Engineer: How does this 67-residue minibinder sit on ribosomal RNA small subunit methyltransferase G from Alphaproteobacteria?

Target: MITDNRDKTIRLLNLSDTGTEKMDAYVSLLEEWQSKMNLVSSSSLPDVWNRHVLDSGQLYKYIKDSDKTIFDFGSGAGFPALVLAIMDEGKNRKFHLVESDGKKCSFLETVIKECQLNAVVHNERIEKISVSSADLITARALAALDKLLAYALPYMSEKTRCLFLKGKKAPEEIKAAEKKWSFKKTIHLSLSGEEGRILELSEVKKK

Starting design: MEDEEEEELEELFQEFMYFLNLIENIVFELFEEHGGGDDDELYEEFMEILGKMNHWIIEVFAEELDQ

Here is the predicted structure of the unmutated complex.
Amino acid sequence: MITDNRDKTIRLLNLSDTGTEKMDAYVSLLEEWQSKMNLVSSSSLPDVWNRHVLDSGQLYKYIKDSDKTIFDFGSGAGFPALVLAIMDEGKNRKFHLVESDGKKCSFLETVIKECQLNAVVHNERIEKISVSSADLITARALAALDKLLAYALPYMSEKTRCLFLKGKKAPEEIKAAEKKWSFKKTIHLSLSGEEGRILELSEVKKK
Amino acid sequence: MEDEEEEELEELFQEFMYFLNLIENIVFELFEEHGGGDDDELYEEFMEILGKMNHWIIEVFAEELDQ
């Protein structure tokens, strides 16, 4: 029997031994720093493996070989980007974490250094990043879909895809966004909870 | 559990997840074409049922791997 969410998460994500070691280090750093600042909600920390690690890592199977440059908006404590970077294990994808809170950025940089990740933190507002385009854009709990797409548009090329972690209101957010935006979409069920959804978008254009 | 049995269980799990995701996208397409008003509540019920089925199979899969 899996008696805690760590073992379940490792199995569902198919983490390697090295990936597991780095994920343990990340969770340990999160617990340590959470005593000093609000990186995640206090109620979610006891269930960190399910609510944060599994919730983030489930995106990895939707990352394509052609996705080399990945932007994560409003990275916060590093979900989903740092989990994905740990899972990427030498595939040489570059992760750009965008977070405007300097204390959160210090945490992110600590994890990147400790786990030797191919990632860089941009301590900036999303509107001010100097990187020209992304292959894949990720976000969790930053904004409603319409606003997320407005943030993302300057960094999109024709090939750019989005993977957004959403809750049970994803269908309503999609309908609202479709008033201003056109895109191809797929909704995926979540491994981490009954209400979670993964929204995969491509060919995003403003109407 | 033997490696062959574990591989078969993983294939069944992935197949079930594939079909649940297919059903969800079909239901969502129907909601976009015909939804609104009272139909929003019916759609929410479908999404909740699919989420529960998805969660149940994940728990069954995790338990079978533990033996």
């Amino acid at each position: 029997m899996i008696t805690d969410n760590r073992d379940k998460t490792i199995r569902l994500l198919n983490l390697s031994d090295t990936g597991t070691e780095k994920m343990d280090a990340y969770v340990s750093l999160l617990e340590e720093w959470q005593s000093k600042m609000n990186l995640v909600s206090s109620s979610s920390l006891p269930d960190v493996w399910n609510r944060h690690v599994l919730d983030s890592g489930q995106l990895y199977k939707y990352i394509k070989d052609s996705d080399k440059t990945i932007f994560d908006f409003g990275s916060g404590a590093g979900f989903p980007a740092l989990v994905l970077a740990i899972m990427d294990e030498g595939k040489n994808r570059k992760f750009h974490l965008v977070e405007s809170d300097g204390k959160k950025c210090s945490f992110l940089e600590t994890v990147i250094k400790e786990c030797q990740l191919n990632a860089v933190v941009h301590n900036e507002r999303i509107e001010k990043i100097s990187v020209s385009s992304a292959d894949l854009i990720t976000a969790r709990a930053l904004a409603a879909l319409d606003k997320l797409l407005a943030y993302a548009l300057p960094y999109m090329s024709e090939k750019t895809r989005c993977l957004f972690l959403k809750g049970k209101k994803a269908p309503e957010e999609i309908k609202a966004a479709e008033k201003k935006w056109s895109f191809k979409k797929t909704i995926h069920l979540s491994l981490s909870g009954e209400e979670g959804r993964i929204l995969e978008l491509s060919e995003v254009k403003k109407k | 559990m033997e490696d062959e049995e574990e591989e078969e269980l993983e294939e069944l799990f992935q197949e079930f997840m594939y079909f649940l995701n297919l059903i969800e996208n079909i239901v969502f397409e129907l909601f976009e074409e015909h939804g609104g008003g009272d139909d929003d509540e019916l759609y929410e019920e479908f999404m909740e049922i699919l989420g529960k089925m998805n969660h149940w199979i994940i728990e069954v899969f995790a338990e079978e791997l533990d033996q």

Analyst: Every structure and every gain, loss or tie here is a computed estimate, not a measurement. The binder lays two helices along the target's I187–L191 stretch. At one end, binder F28 nestles among target P171, I174, K185 and I187. At the other, binder F13 and F61 meet target L12. Between them, binder N21, N25 and N54 hydrogen-bond to the target's backbone, and binder E24 forms a salt bridge with target R197.

Engineer: What does the first round, N21→L + E24→D + E32→H, do?

Analyst: It is predicted to weaken binding sharply, and the design stays as it was. No reliable pose emerges, so the new contacts are unknown. Leucine cannot make N21's side-chain hydrogen bond to the backbone of target L189, and the other substitutions alter salt-bridge partners of target R197 and K185. Any of these could contribute.

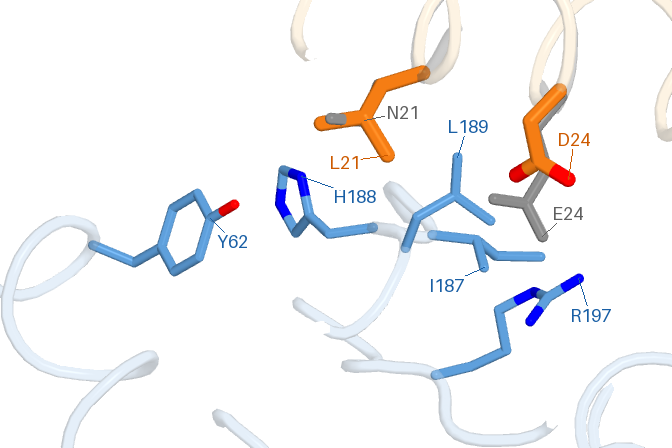
E24→D and N21→L, overlaid on the earlier pose near target I187, L189 and R197, with old side chains gray, new ones orange and target residues blue. Only one of the repeated predictions is pictured each time, with dashes for its possible hydrogen bonds; the description keeps to bonds found in a majority of the models.

Engineer: What about M47→R + E48→K?

Analyst: The pair is predicted to improve binding and becomes the best design so far. R47 retains methionine's backbone hydrogen bond to target R197, while adding one to the backbone of target K168 and resting against target P171. These plausibly outweigh having a positive charge near R197. Position 48 makes no lasting contact either way, though its charge reversal could matter.

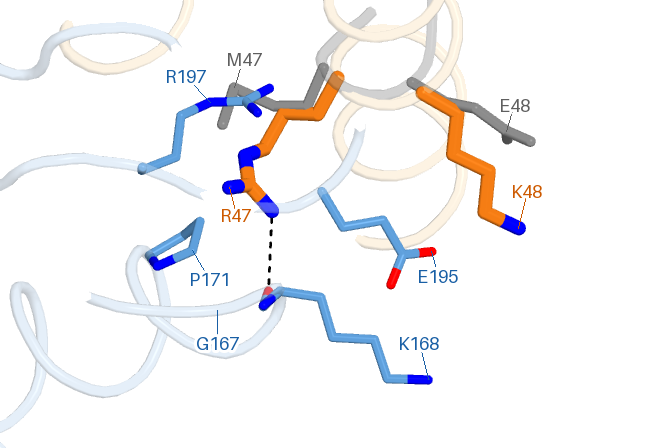
M47→R and E48→K beside target K168, P171 and R197.

Engineer: And F31→W on top of that?

Analyst: It is predicted to boost binding, so it stays. Phenylalanine leans on target P171 at this stage, whereas tryptophan spans both P171 and K175. The larger ring probably covers more of the proline and the lysine's hydrocarbon stem. The backbones of binder G35 and G36 also gain hydrogen bonds to that lysine.

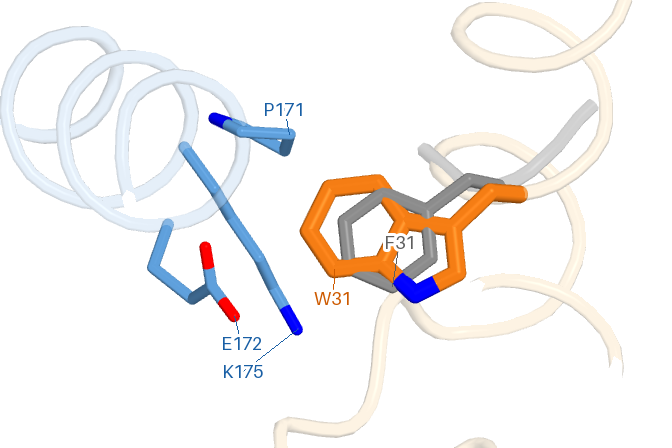
F31→W with target P171, E172 and K175.

Engineer: How does Y18→D + I58→Q + A62→L fare?

Analyst: This set is predicted to strengthen binding and is carried forward. A62 only grazes the target's helix, while leucine reaches target I2, K8 and L12. Q58 gives up isoleucine's contact with target L12 but stays against L191 and hydrogen-bonds to its backbone. Position 18 has no stable partner before or after. Fuller packing and the new bond may offset binder D66's lost salt bridge to target R11.

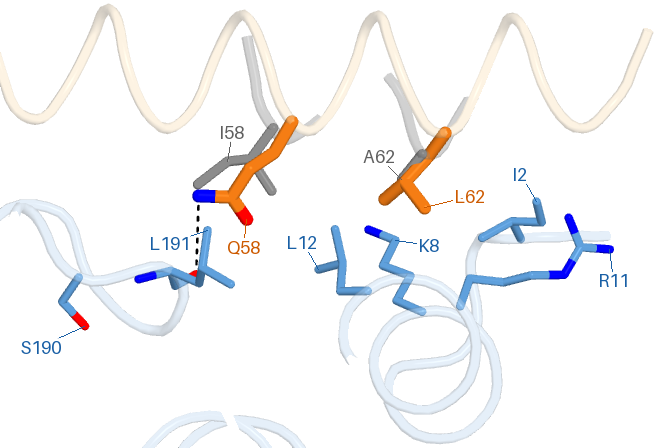
I58→Q and A62→L among target I2, K8, L12 and L191.

Engineer: Next is N21→S + Y43→F + N54→A + F61→Y.

Analyst: Together they are predicted to improve binding, giving a new best design so far. S21 preserves the hydrogen bond to target L189's backbone, and A54 still touches L189 but drops asparagine's bond to target S190. The rings at 43 and 61 remain on target P171 and L12, respectively. Binder D18 now pairs with target K61, while the glycine bonds to target K175 disappear. Smaller side chains may let the helices settle closer, but no substitution can be credited alone.

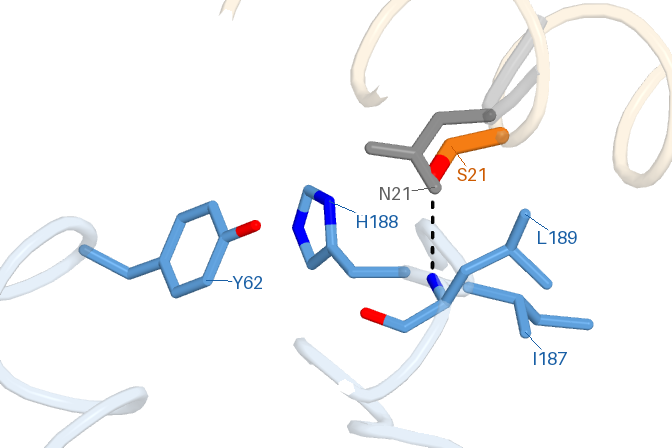
N21→S next to target I187, H188 and L189.

Engineer: What happens with F28→Y + E59→D?

Analyst: Predicted binding is about the same, so neither is adopted. Tyrosine occupies the same site among target P171, I174, K185 and I187, suggesting room for a hydroxyl. The shorter D59 loses the salt bridge to target K8, at no evident net cost.

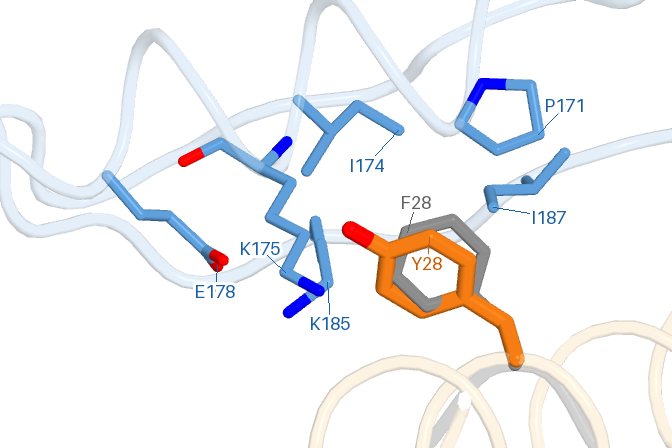
F28→Y amid target P171, I174, K185 and I187.

Engineer: And Q14→Y?

Analyst: It is predicted to leave binding essentially unchanged, and Q14 stays. Glutamine lies against target K61 and hydrogen-bonds to it, while tyrosine bonds to target L12's backbone instead. That looks like an even trade.

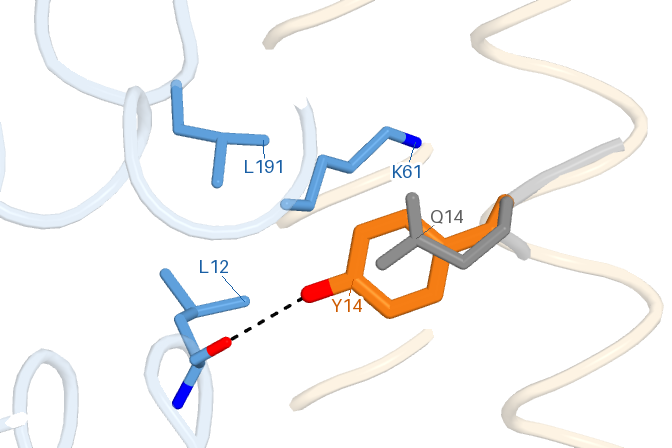
Q14→Y near target L12, K61 and L191.

Engineer: What does E44→A do?

Analyst: It makes no clear difference to predicted binding and is not kept. Neither glutamate nor alanine holds a steady contact with the target in this design, which probably explains the tolerance.

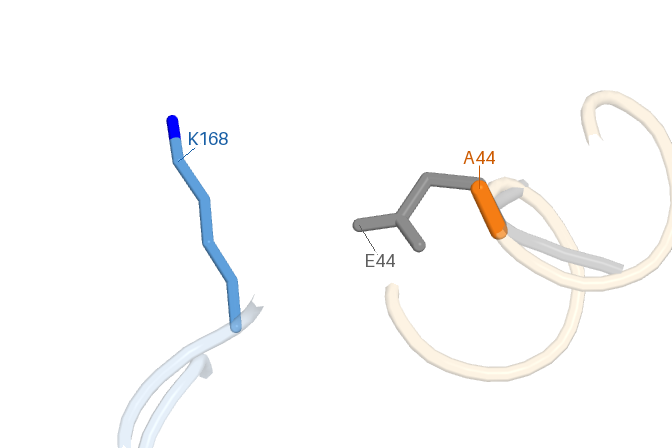
E44→A with target K168.

Engineer: How about S21→R + G51→Y?

Analyst: They are predicted to impair binding severely and are dropped. The variant has no dependable pose. Beforehand, S21 bonds to target L189's backbone and G51 skims target E194 and R197. Both sit close to the target, so bulky replacements could crowd the interface, although that is an inference.

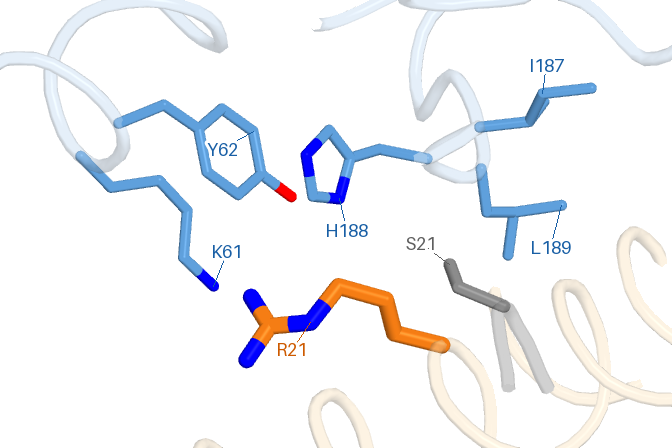
S21→R, with target Y62, H188 and L189.

Engineer: What comes of E24→I + F28→I + G36→D?

Analyst: The combination is predicted to diminish binding greatly and is set aside. I24 forfeits the salt bridge to target R197 and only brushes target I187. I28 retains I187 but loses target P171, I174 and K185, and binder W31 loses its hold on target P171 and K175. Position 36 stays out of contact. New salt bridges elsewhere apparently cannot make up for the disrupted aromatic cluster and lost pairing.

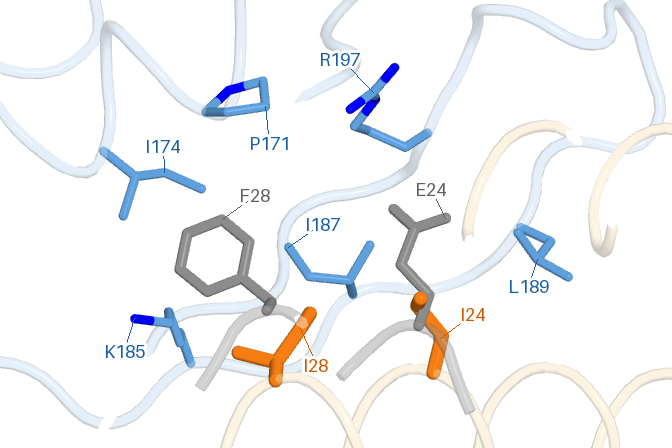
F28→I and E24→I near target P171, I174, I187 and R197.

Engineer: And L20→F + K52→R?

Analyst: Binding is predicted to hold roughly steady, and the pair is not retained. F20 takes over leucine's contact with target L189, and R52 lies more fully against target E194 than lysine does. Binder L50 and A54 lose touch with that target leucine, so gains and losses may cancel.

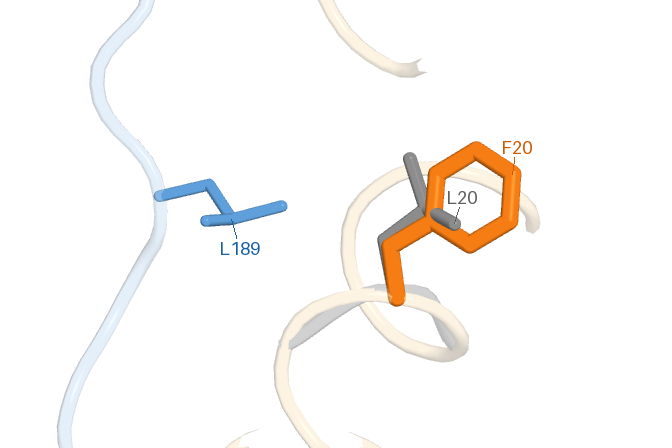
L20→F beside target L189.

Engineer: What does N25→H do by itself?

Analyst: It is predicted to weaken binding, so N25 remains. Asparagine sits against target T186 and I187 and hydrogen-bonds to I187's backbone. Histidine loses all of this and rests on target K185. The compact amide seems to have the reach and geometry for this strand's backbone, which the ring does not reproduce.

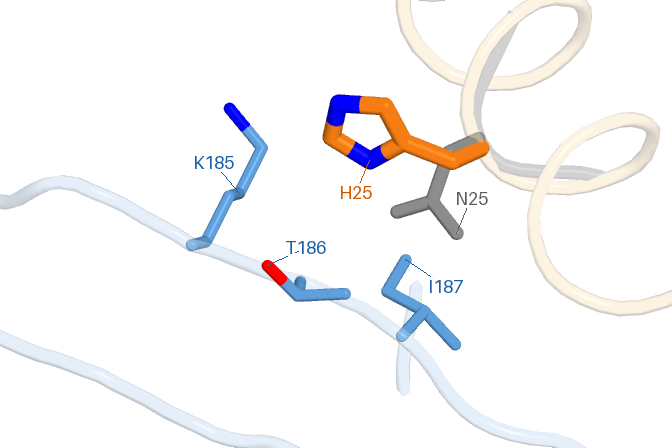
N25→H along target K185, T186 and I187.

Engineer: How does L20→A + E24→D + D66→E compare?

Analyst: It is predicted to impair binding and is discarded. Alanine scarcely reaches target L189, which leucine covers, and E66 loses the salt bridge to target R11 that D66 has regained by this stage. D24 still pairs with target R197 and now touches L189, so shortening this acid need not break its bridge. Thinner hydrophobic packing is a plausible cause, but is not isolated.

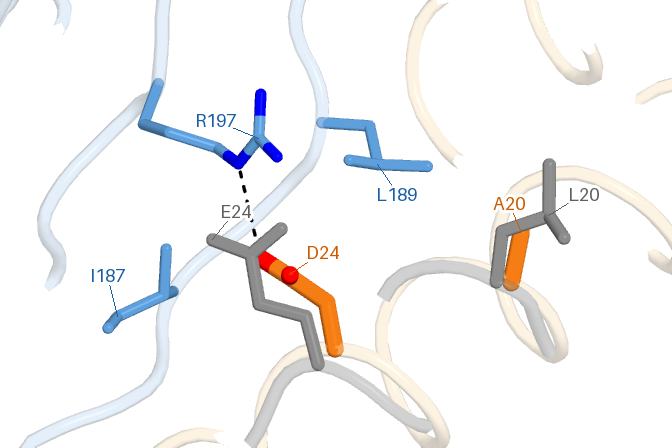
E24→D and L20→A near target I187, L189 and R197.

Engineer: What about F13→G + N25→D + R47→L + L50→R?

Analyst: These are predicted to diminish binding drastically, with no trustworthy pose, and none is kept. Glycine removes the ring from target L12 and L191. Aspartate lacks the amide donor of N25, leucine cannot supply R47's side-chain hydrogen bonding, and arginine puts charge where L50 meets target L189. Their separate costs are unknown.

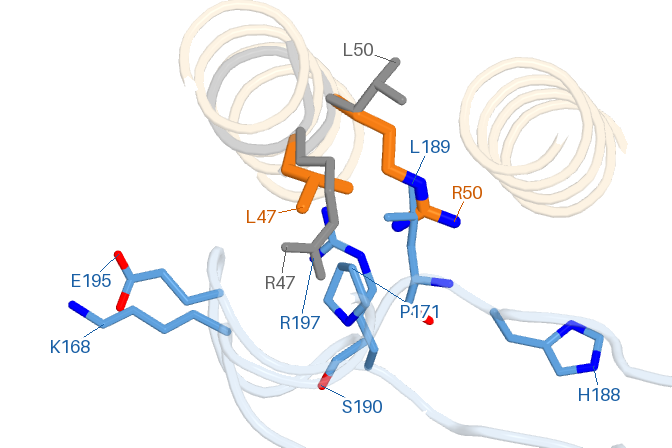
R47→L and L50→R, overlaid on the earlier pose near target K168, P171, L189 and R197.

Engineer: And E32→A alone?

Analyst: Predicted binding hardly moves, so E32 stays. Glutamate forms a salt bridge with target K185 but also sits near the negative target E178. Alanine has neither interaction and just grazes target K175, so it may shed attraction and repulsion in similar measure.

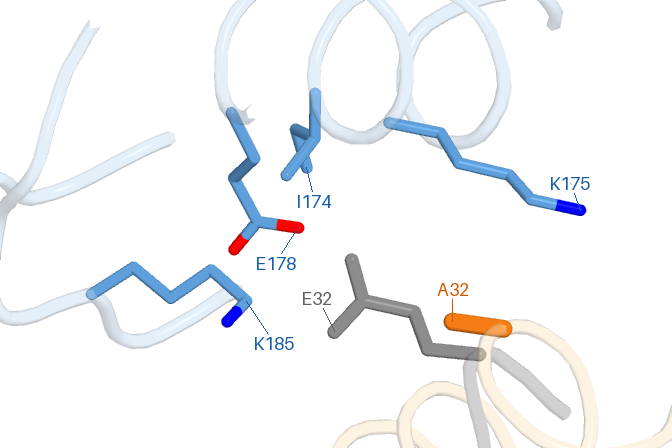
E32→A among target K175, E178 and K185.

Engineer: What follows from E10→F + H34→S?

Analyst: The predicted effect on binding is neutral, and neither carries forward. F10 finds target N14, where glutamate has no steady partner, while position 34 remains unengaged. A peripheral contact with a polar residue seems to add little.

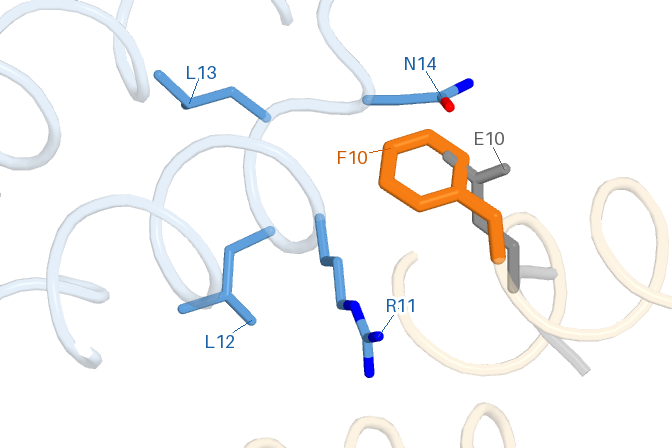
E10→F near target R11, L12 and N14.

Engineer: And E32→D + G35→S + A54→T + Y61→F?

Analyst: This group is predicted to weaken binding and is not adopted. D32 switches its salt bridge from target K185 to K175 while remaining near E178. T54 makes only glancing contact with target L189, where alanine sits snugly. F61 stays on target L12, and position 35 has no partner either way. Threonine's branching may fit poorly, but the contacts do not single out a cause.

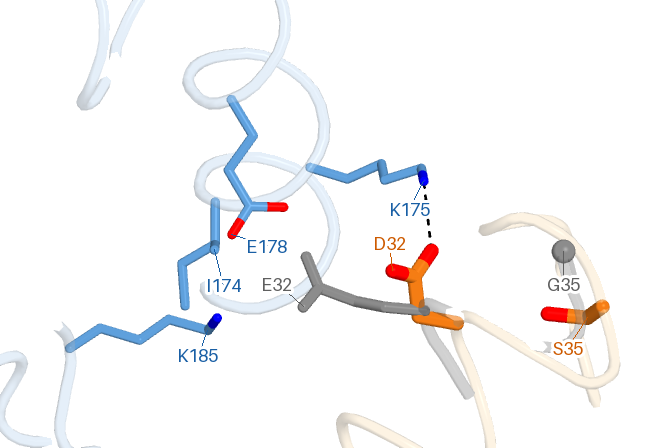
E32→D and G35→S with target K175, E178 and K185.

Engineer: Which design comes out best overall?

Analyst: The one from round five, which is predicted to improve binding greatly over the start and has a confidently modelled interface. It carries Y18→D + N21→S + F31→W + Y43→F + M47→R + E48→K + N54→A + I58→Q + F61→Y + A62→L.

Final design: MEDEEEEELEELFQEFMDFLSLIENIVFELWEEHGGGDDDELFEEFRKILGKMAHWIQEVYLEELDQ

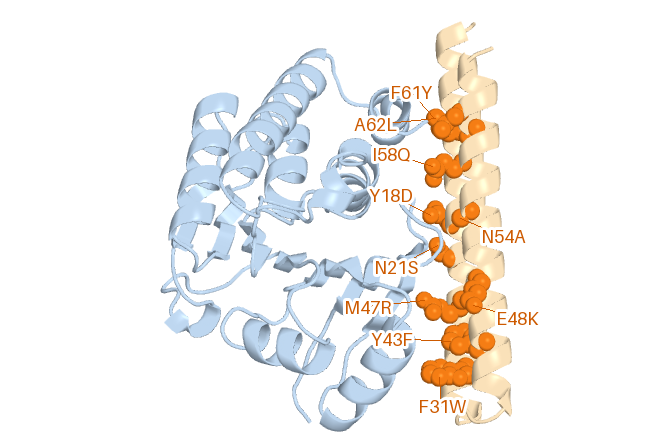
The final complex, with the target pale blue, the binder pale orange and side chains that differ from the start as orange spheres.

Engineer: So what does this target want from a binder?

Analyst: The predictions favor polar side chains that meet its backbone, flanked by hydrophobic packing. Binder N25 bonds to target I187, S21 to L189, Q58 to L191 and R47 to K168. Of these, only asparagine at 25 has support from a single substitution.

Around target P171, they favor aromatics: phenylalanine or tyrosine at binder 28, and tryptophan at 31. Target L189 suits a substantial hydrophobe at binder 20, alongside L50 and a small A54. Binder F13, Y61 and L62 cover target L12. The best design also pairs binder E24 with target R197 and binder D18 with target K61, whereas the acids at binder 32 and 44 are individually dispensable.

The predictions argue against histidine at binder 25. With less certainty, because these changes come in groups, they also disfavor bulk at 21 and 51, shrinking the hydrophobes at 13, 20 and 28, removing the acid at 24, and placing a charge at 50.